A phenylalanine on a surface loop was the most distinctive residue of the site on the target, a thioredoxin from Halobacteriales. The binder was a helical minibinder of 76 residues. All structures were predicted, and the outcomes reflect their computed interface scores, not measurements.

Target sequence: MTTAEELDRPVPLDSQTELDDFLANHDRVLVEFYTDGCGICQSMEPVLSGVARSADVAVATMNPRDDPPLVEEYDVRSVPKLLYFEDGDLVDTREDGFVPADDLLELIGE

Starting binder sequence: NNQRDRAMEEEVRAVIAILLKNPLEDFDRVLGNGLSRRYLEMMYRVAQEMLETATGRERRMLKIYLERIKRKIAAQ

In silico complex, binder last:
């Protein structure tokens, strides 16, 4: 179980069940879907780390190959895909490739 | 403010370092994502700084990065 102090960096999640638990434990959540070998996803790592340290949002990363039904559930057509949740509800998504931290902060209302 | 500028510079430096380990098409994809003029200018400044001590492939890549960022800034 991840606490607020452990959220200064992204948390890897492996399944829908882990995502559901994460959403239940945090008011605001940003999730990145990625795959292995995705260079743009690699470039997002410092961005996501910066957001996790600087904003009141829990950040997670997921490879949907670990739980394939996630692809259909969240309509993952390309990676990186960013999903922003408030109180367990999906509020916004981005599937636009590389996104700088300032743009993510705007997406989450900071 | 100074904290946001420092944060952007730190992010940009880390992003460029990762891009240098990857094929050039990844840089082109990042550059094509509608980055703000301010972000592009930070990329240019950081790439210039990194070029000062770069050698080999990294030096050649950074020269390409600078040229393409400059063209992107000039385009709008």
């Amino acid at each position: 179980m991840t606490t607020a102090e452990e959220l200064d960096r992204p948390v890897p999640l492996d399944s829908q069940t882990e995502l559901d638990d994460f959403l239940a434990n945090h008011d605001r959540v940003l999730v990145e879907f990625y795959t292995d070998g995705c260079g743009i996803c690699q470039s997002m790592e410092p961005v996501l780390s910066g957001v996790a340290r600087s904003a009141d949002v829990a950040v997670a990363t997921m490879n949907p190959r670990d739980d394939p039904p996630l692809v259909e559930e969240y309509d993952v057509r390309s990676v990186p895909k960013l999903l922003y949740f408030e109180d367990g509800d999906l509020v916004d998504t981005r599937e636009d490739g590389f996104v700088p931290a300032d743009d993510l902060l705007e997406l989450i209302g900071e | 403010n100074n904290q946001r500028d420092r944060a952007m510079e730190e992010e940009v430096r880390a992003v460029i370092a990762i891009l240098l380990k990857n094929p050039l098409e990844d840089f082109d994809r990042v550059l094509g994502n509608g980055l703000s003029r301010r972000y592009l200018e930070m990329m240019y400044r950081v790439a210039q700084e990194m070029l000062e001590t770069a050698t080999g492939r990294e030096r050649r890549m950074l020269k390409i990065y600078l040229e393409r960022i400059k063209r992107k800034i000039a385009a709008q």

The phenylalanine, target F98, was surrounded by binder V15, V30, L35 and Y39. The binder's first helix ran along target Q42, S43, P46 and V47, and its second met target G39 and I40. Each mutant was made from, and compared with, the parent, meaning the best binder up to that point.

The first mutant combined E11→Y and N33→H. In helix 1, E11 had rested against target V47 and A101 and hydrogen-bonded to the A101 backbone, while loop residue N33 had bonded to the backbone of target D96 and F98. The pair was predicted to be very harmful. The binder could not be placed reliably, possibly because the rings could not reproduce those backbone bonds.

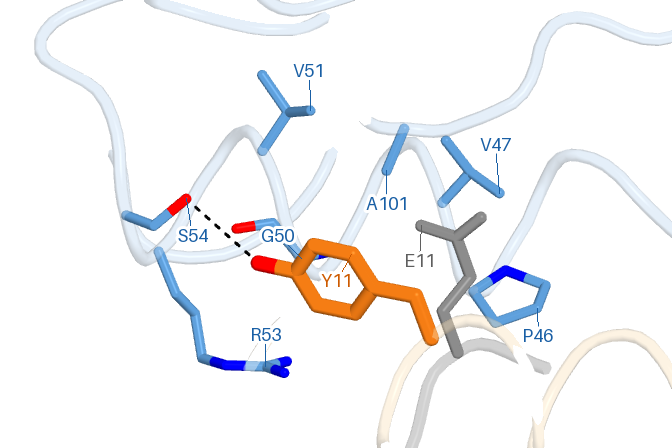
E11→Y near target P46, V47 and A101, with the old side chain in gray, the new one in orange and target residues in blue. Only one of the repeated predictions is pictured each time, with dashes for its possible hydrogen bonds; only those that persist from model to model count as bonds in the text.

E11→D shortened the same glutamate, and Y39→L replaced a helix 3 ring that had lain against target F98 and P100. This mutant was far inferior by the score. No dependable pose emerged, so shorter reach and lost aromatic packing were both possible causes.

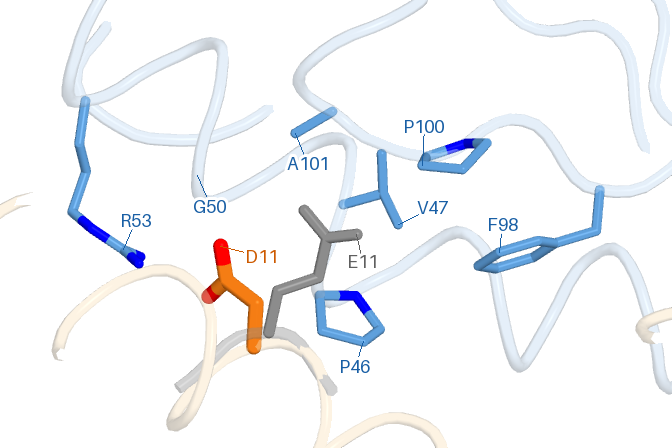
E11→D, with the mutant laid onto the parent's pose, near target V47, P100 and A101.

N22→Q and N33→S altered two loop asparagines, the first hydrogen-bonded to target Q42 and the second to the backbone of target D96 and F98. Together they were predicted to strengthen binding, and the mutant became the parent. Q22 touched target G39 and bonded to its backbone, and S33 did the same with target F98. Combining a backbone bond with close packing may have helped, although neither substitution was tested alone.

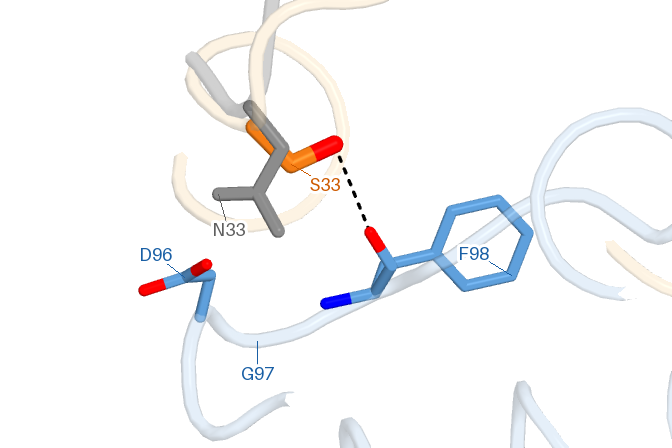
N33→S beside target D96, G97 and F98.

E52→K in helix 3 and R71→E in helix 4 reversed the charges of residues that had no persistent contact with the target. The pair was predicted to be helpful and was carried forward. Neither new side chain engaged the target, but binder Q22 gained a hydrogen bond to target Q42. Net charge was unchanged, and the contacts did not reveal how the substitutions acted.

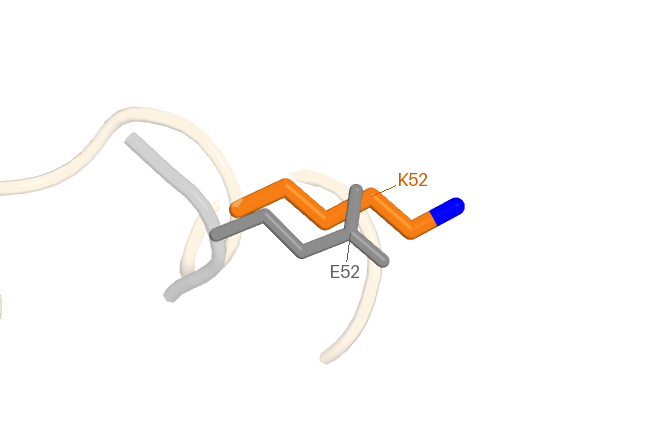
E52→K, with no target residue close enough to be drawn.

E11→F was paired with V30→L, changing the glutamate at target V47 and A101 and a helix 2 valine that had touched target F98. Predicted binding weakened sharply, and the model gave no trustworthy placement. A phenylalanine side chain cannot make the glutamate's hydrogen bond, but crowding by the leucine could also have contributed.

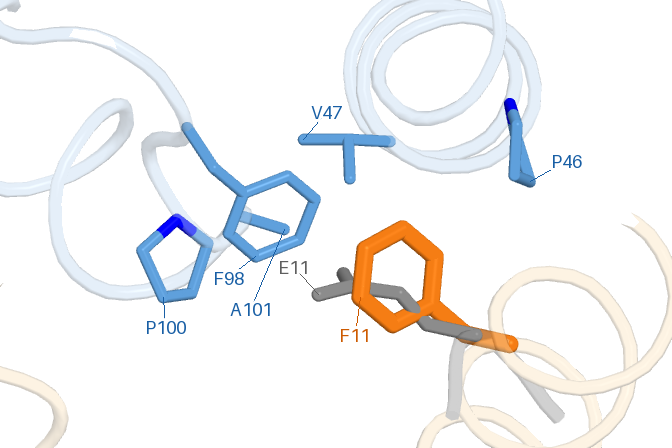
E11→F, with the mutant superimposed on the parent's pose, near target V47, F98 and A101.

A7→E and I18→V both lay in helix 1, where A7 had made no lasting target contact and I18 had sat against target Q42, S43 and P46. The combination was predicted to be harmless but offered no gain, so the parent was retained. E7 stayed clear of the target and V18 kept the isoleucine's partners, suggesting that a smaller branched side chain sufficed.

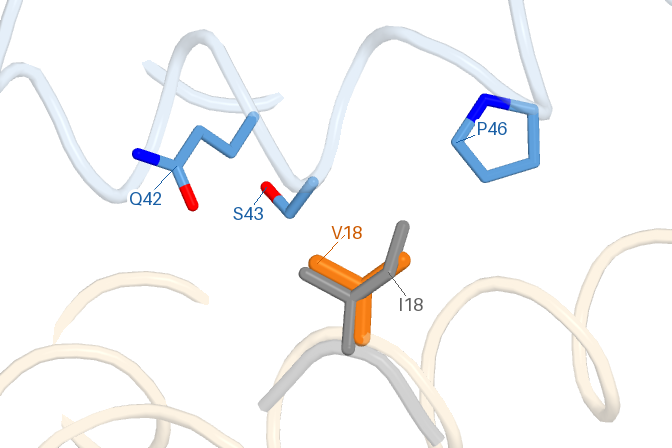
I18→V beside target Q42, S43 and P46.

In helix 2, D26→S and V30→T replaced residues that had touched target G39 and F98, respectively. The mutant was inferior by the score. S26 only grazed target G39, while T30 still met target F98. Either the thinner contact or a polar hydroxyl beside the aromatic ring could have accounted for the decline.

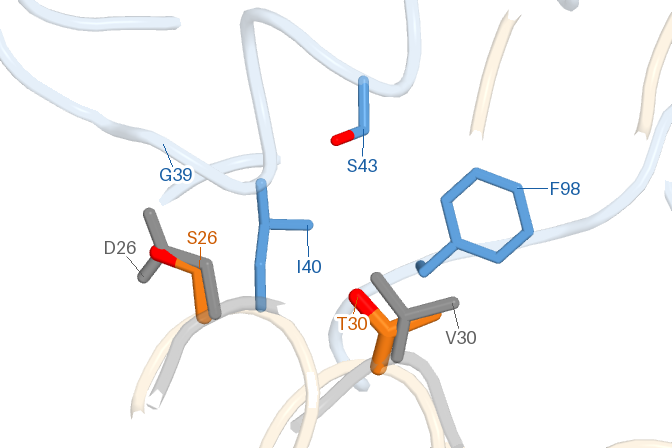
V30→T and D26→S near target G39, I40, S43 and F98.

D26→E lengthened the aspartate next to target G39, and L35→F enlarged a loop residue that had rested on target F98 and P100. These substitutions were predicted to weaken binding greatly. Both new residues kept the same partners, but a salt bridge between binder R38 and target D102 disappeared. The added bulk may have disturbed the neighboring geometry.

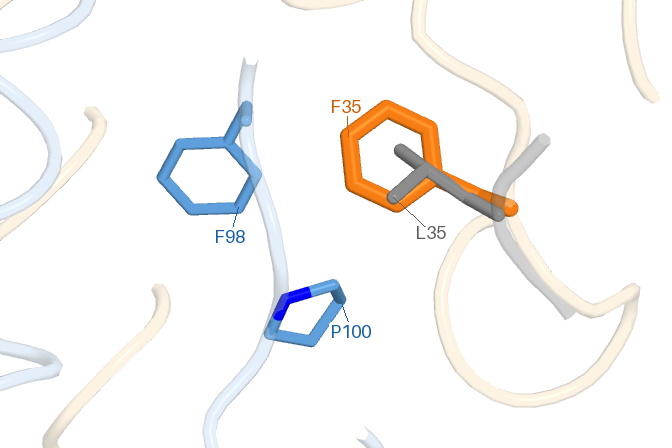
L35→F beside target F98 and P100.

Another mutant joined I18→L, at the contact with target Q42, S43 and P46, to D26→S, at the contact with target G39. By the score it was far inferior to the parent. L18 retained only target P46, and S26 made glancing contact with target G39 and I40. Leucine branches farther from the backbone than isoleucine and probably fitted the target helix less well, though the serine may have shared the blame.

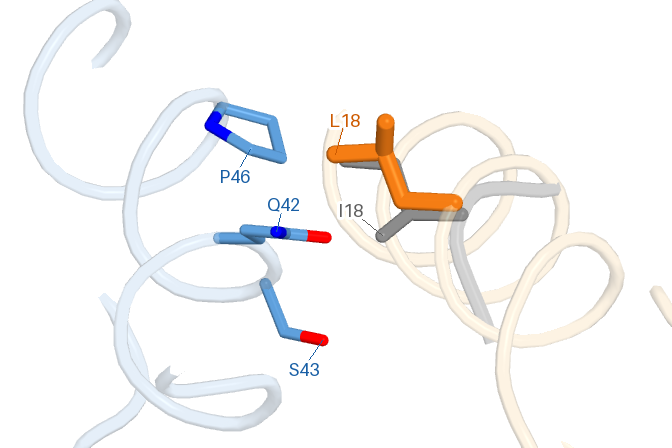
I18→L beside target Q42, S43 and P46.

L19→Y and D26→W introduced large aromatic residues where L19 had touched target S43 and D26 had touched target G39. The predicted effect was strongly harmful. Y19 hydrogen-bonded to target S43 and W26 lay against target G39 and Q42, but binder I18 lost target S43, and binder Q22 lost both its bond and its packing with target G39. The rings appeared to displace more useful contacts than they supplied.

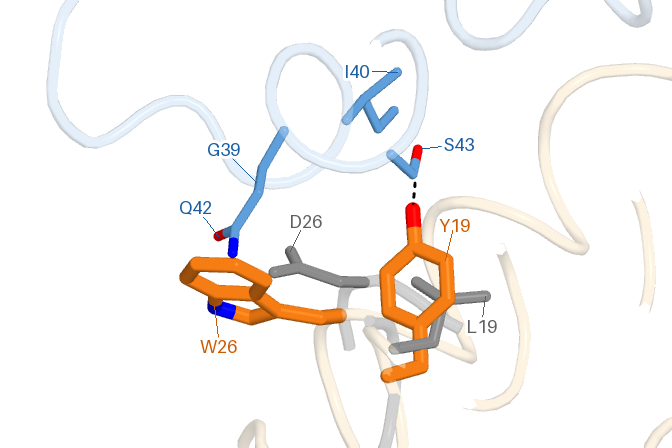
L19→Y and D26→W near target G39, I40, Q42 and S43.

E11→I removed the carboxylate at target V47 and A101, while A14→W replaced a methyl group facing target P46. A large weakening of binding was predicted. I11 touched target V47 and G50 without bonding to A101, and W14 remained on target P46. Binder M8 and V15 picked up target A101 and P46, respectively, but binder Q22 lost its bond to target Q42. The extra nonpolar contact apparently did not repay the missing hydrogen bonds.

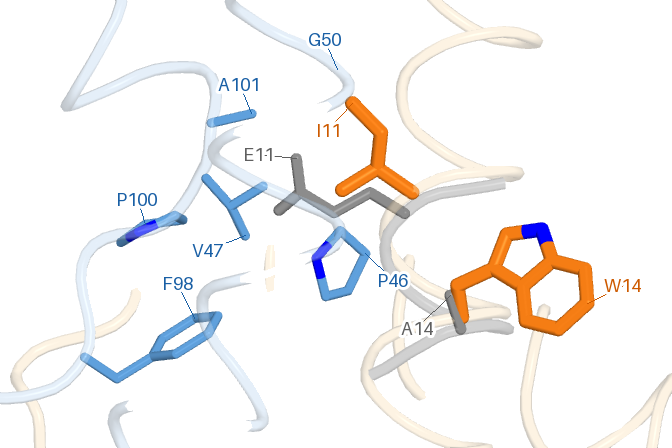
E11→I and A14→W near target P46, V47, G50 and A101.

R4→H and A14→V changed a helix 1 arginine that had formed a salt bridge with target D102 and the alanine at target P46. The mutant proved inferior by the score. H4 touched and hydrogen-bonded to target D102, and V14 still met target P46, but the salt bridge from binder R38 to target D102 was also lost. Poorer charge pairing was a plausible cause, as was the added size at position 14.

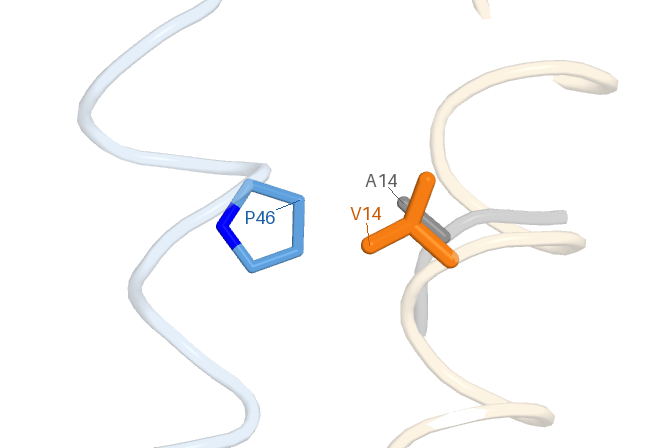
A14→V beside target P46.

R29→K, made alone, exchanged a helix 2 residue that had leaned on target I40. It was predicted to be harmless, with no advantage, and was not adopted. K29 made the same contact, presumably because both side chains offer a long aliphatic stretch.

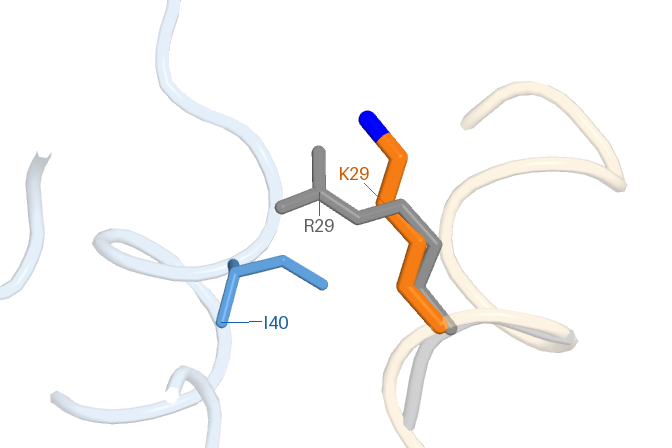
R29→K beside target I40.

E11→I was then made by itself, again replacing the residue that had touched target V47 and bonded to target A101. It was predicted to weaken binding. As before, I11 met target V47 and G50, and binder M8 and V15 gained target A101 and P46, so the lost backbone bond was the likely cost. The decline was smaller than when A14→W was also present, implying that the tryptophan had added harm.

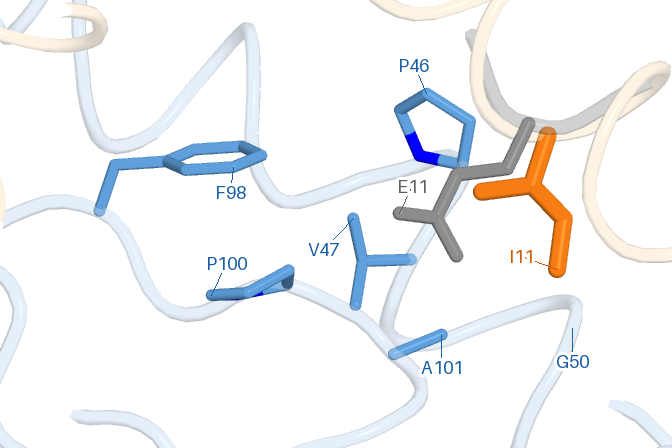
E11→I near target V47, G50 and A101.

I18→L was combined with S33→E. I18 had covered target Q42, S43 and P46, and S33 had touched target F98 and bonded to its backbone. The pair was predicted to be highly harmful. The binder shifted, neither new residue held a stable contact, and binder Q22 lost its bonds to target G39 and Q42. A poorly fitting leucine, a long charged residue beside target F98, or both may have unseated it.

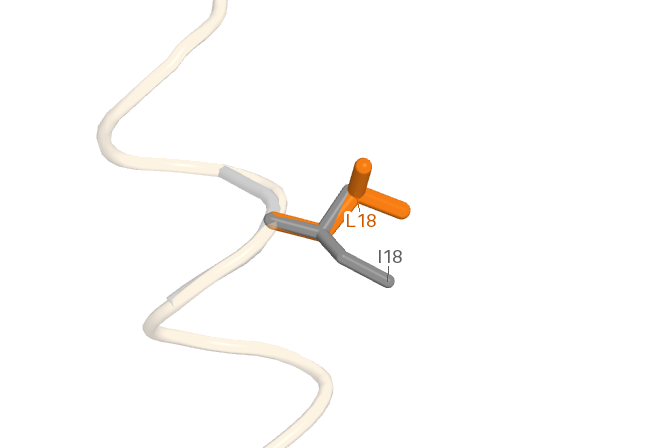
I18→L, with the parent laid onto the mutant's pose and no target residue close enough to be drawn.

I18→V on its own trimmed the isoleucine facing target Q42, S43 and P46. Predicted binding was essentially unchanged, and the parent stayed. V18 preserved those contacts, and binder Q22 gained packing against target Q42. This supported the inference that branching at the β-carbon, shared by valine and isoleucine but not leucine, suited the position.

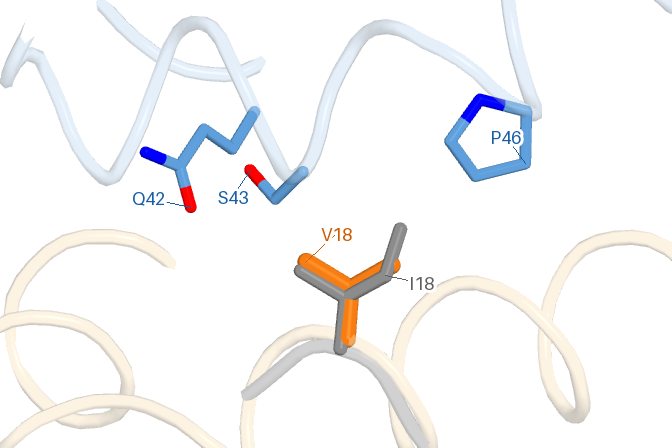
I18→V next to target Q42, S43 and P46.

K63→E reversed the charge of a helix 4 residue that had no sustained contact with the target. The mutant was superior by the score and became the parent. E63 also made no regular target contact, so the contacts did not explain the gain. An effect on charge interactions within the binder was one possibility.

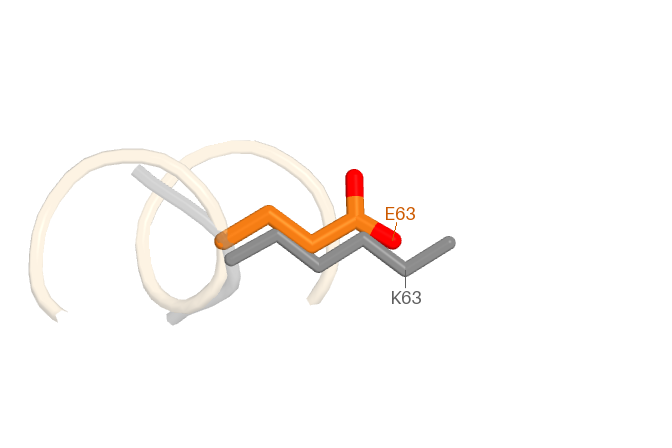
K63→E, with no target residue near enough to be shown.

The best design overall carried N22→Q, N33→S, E52→K, K63→E and R71→E. It was far superior to the starting binder by the score, and its interface was predicted with confidence.

Final binder sequence: NNQRDRAMEEEVRAVIAILLKQPLEDFDRVLGSGLSRRYLEMMYRVAQEMLKTATGRERRMLEIYLERIKEKIAAQ

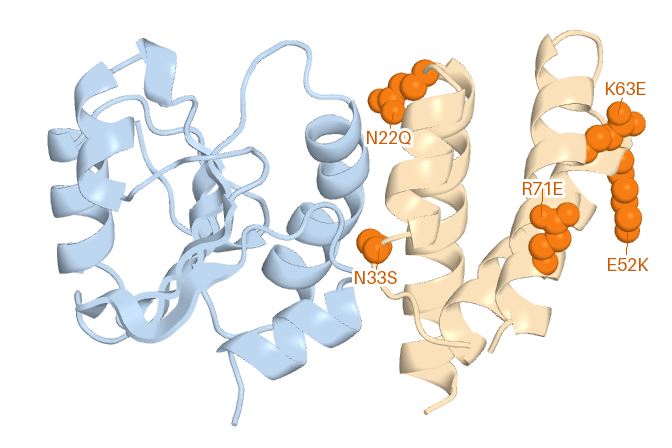
The final complex, with the target in pale blue, the binder in pale orange and side chains that differ from the start as orange spheres.

Taken together, the predictions favored a binder that covered target F98 and P100 with hydrophobic side chains, supplied here by V15, V30, L35 and Y39. In helix 1 they favored glutamate at position 11 to bond with the backbone of target A101, a small residue at 14 against target P46, and isoleucine or valine at 18 against target Q42, S43 and P46. Glutamine at 22 and serine at 33, favored as a pair, bonded to the backbone of target G39 and F98. Either arginine or lysine at 29 served against target I40, and the salt bridges from binder R4 and R38 to target D102 appeared worth preserving. Charge substitutions away from the interface also helped, for unclear reasons.

The predictions disfavored replacing binder E11, most directly with isoleucine. They also argued against leucine at 18, glutamate at 33, replacing D26 or V30, and added bulk at 14, 19 or 35, although each of those warnings came from mutants with paired substitutions.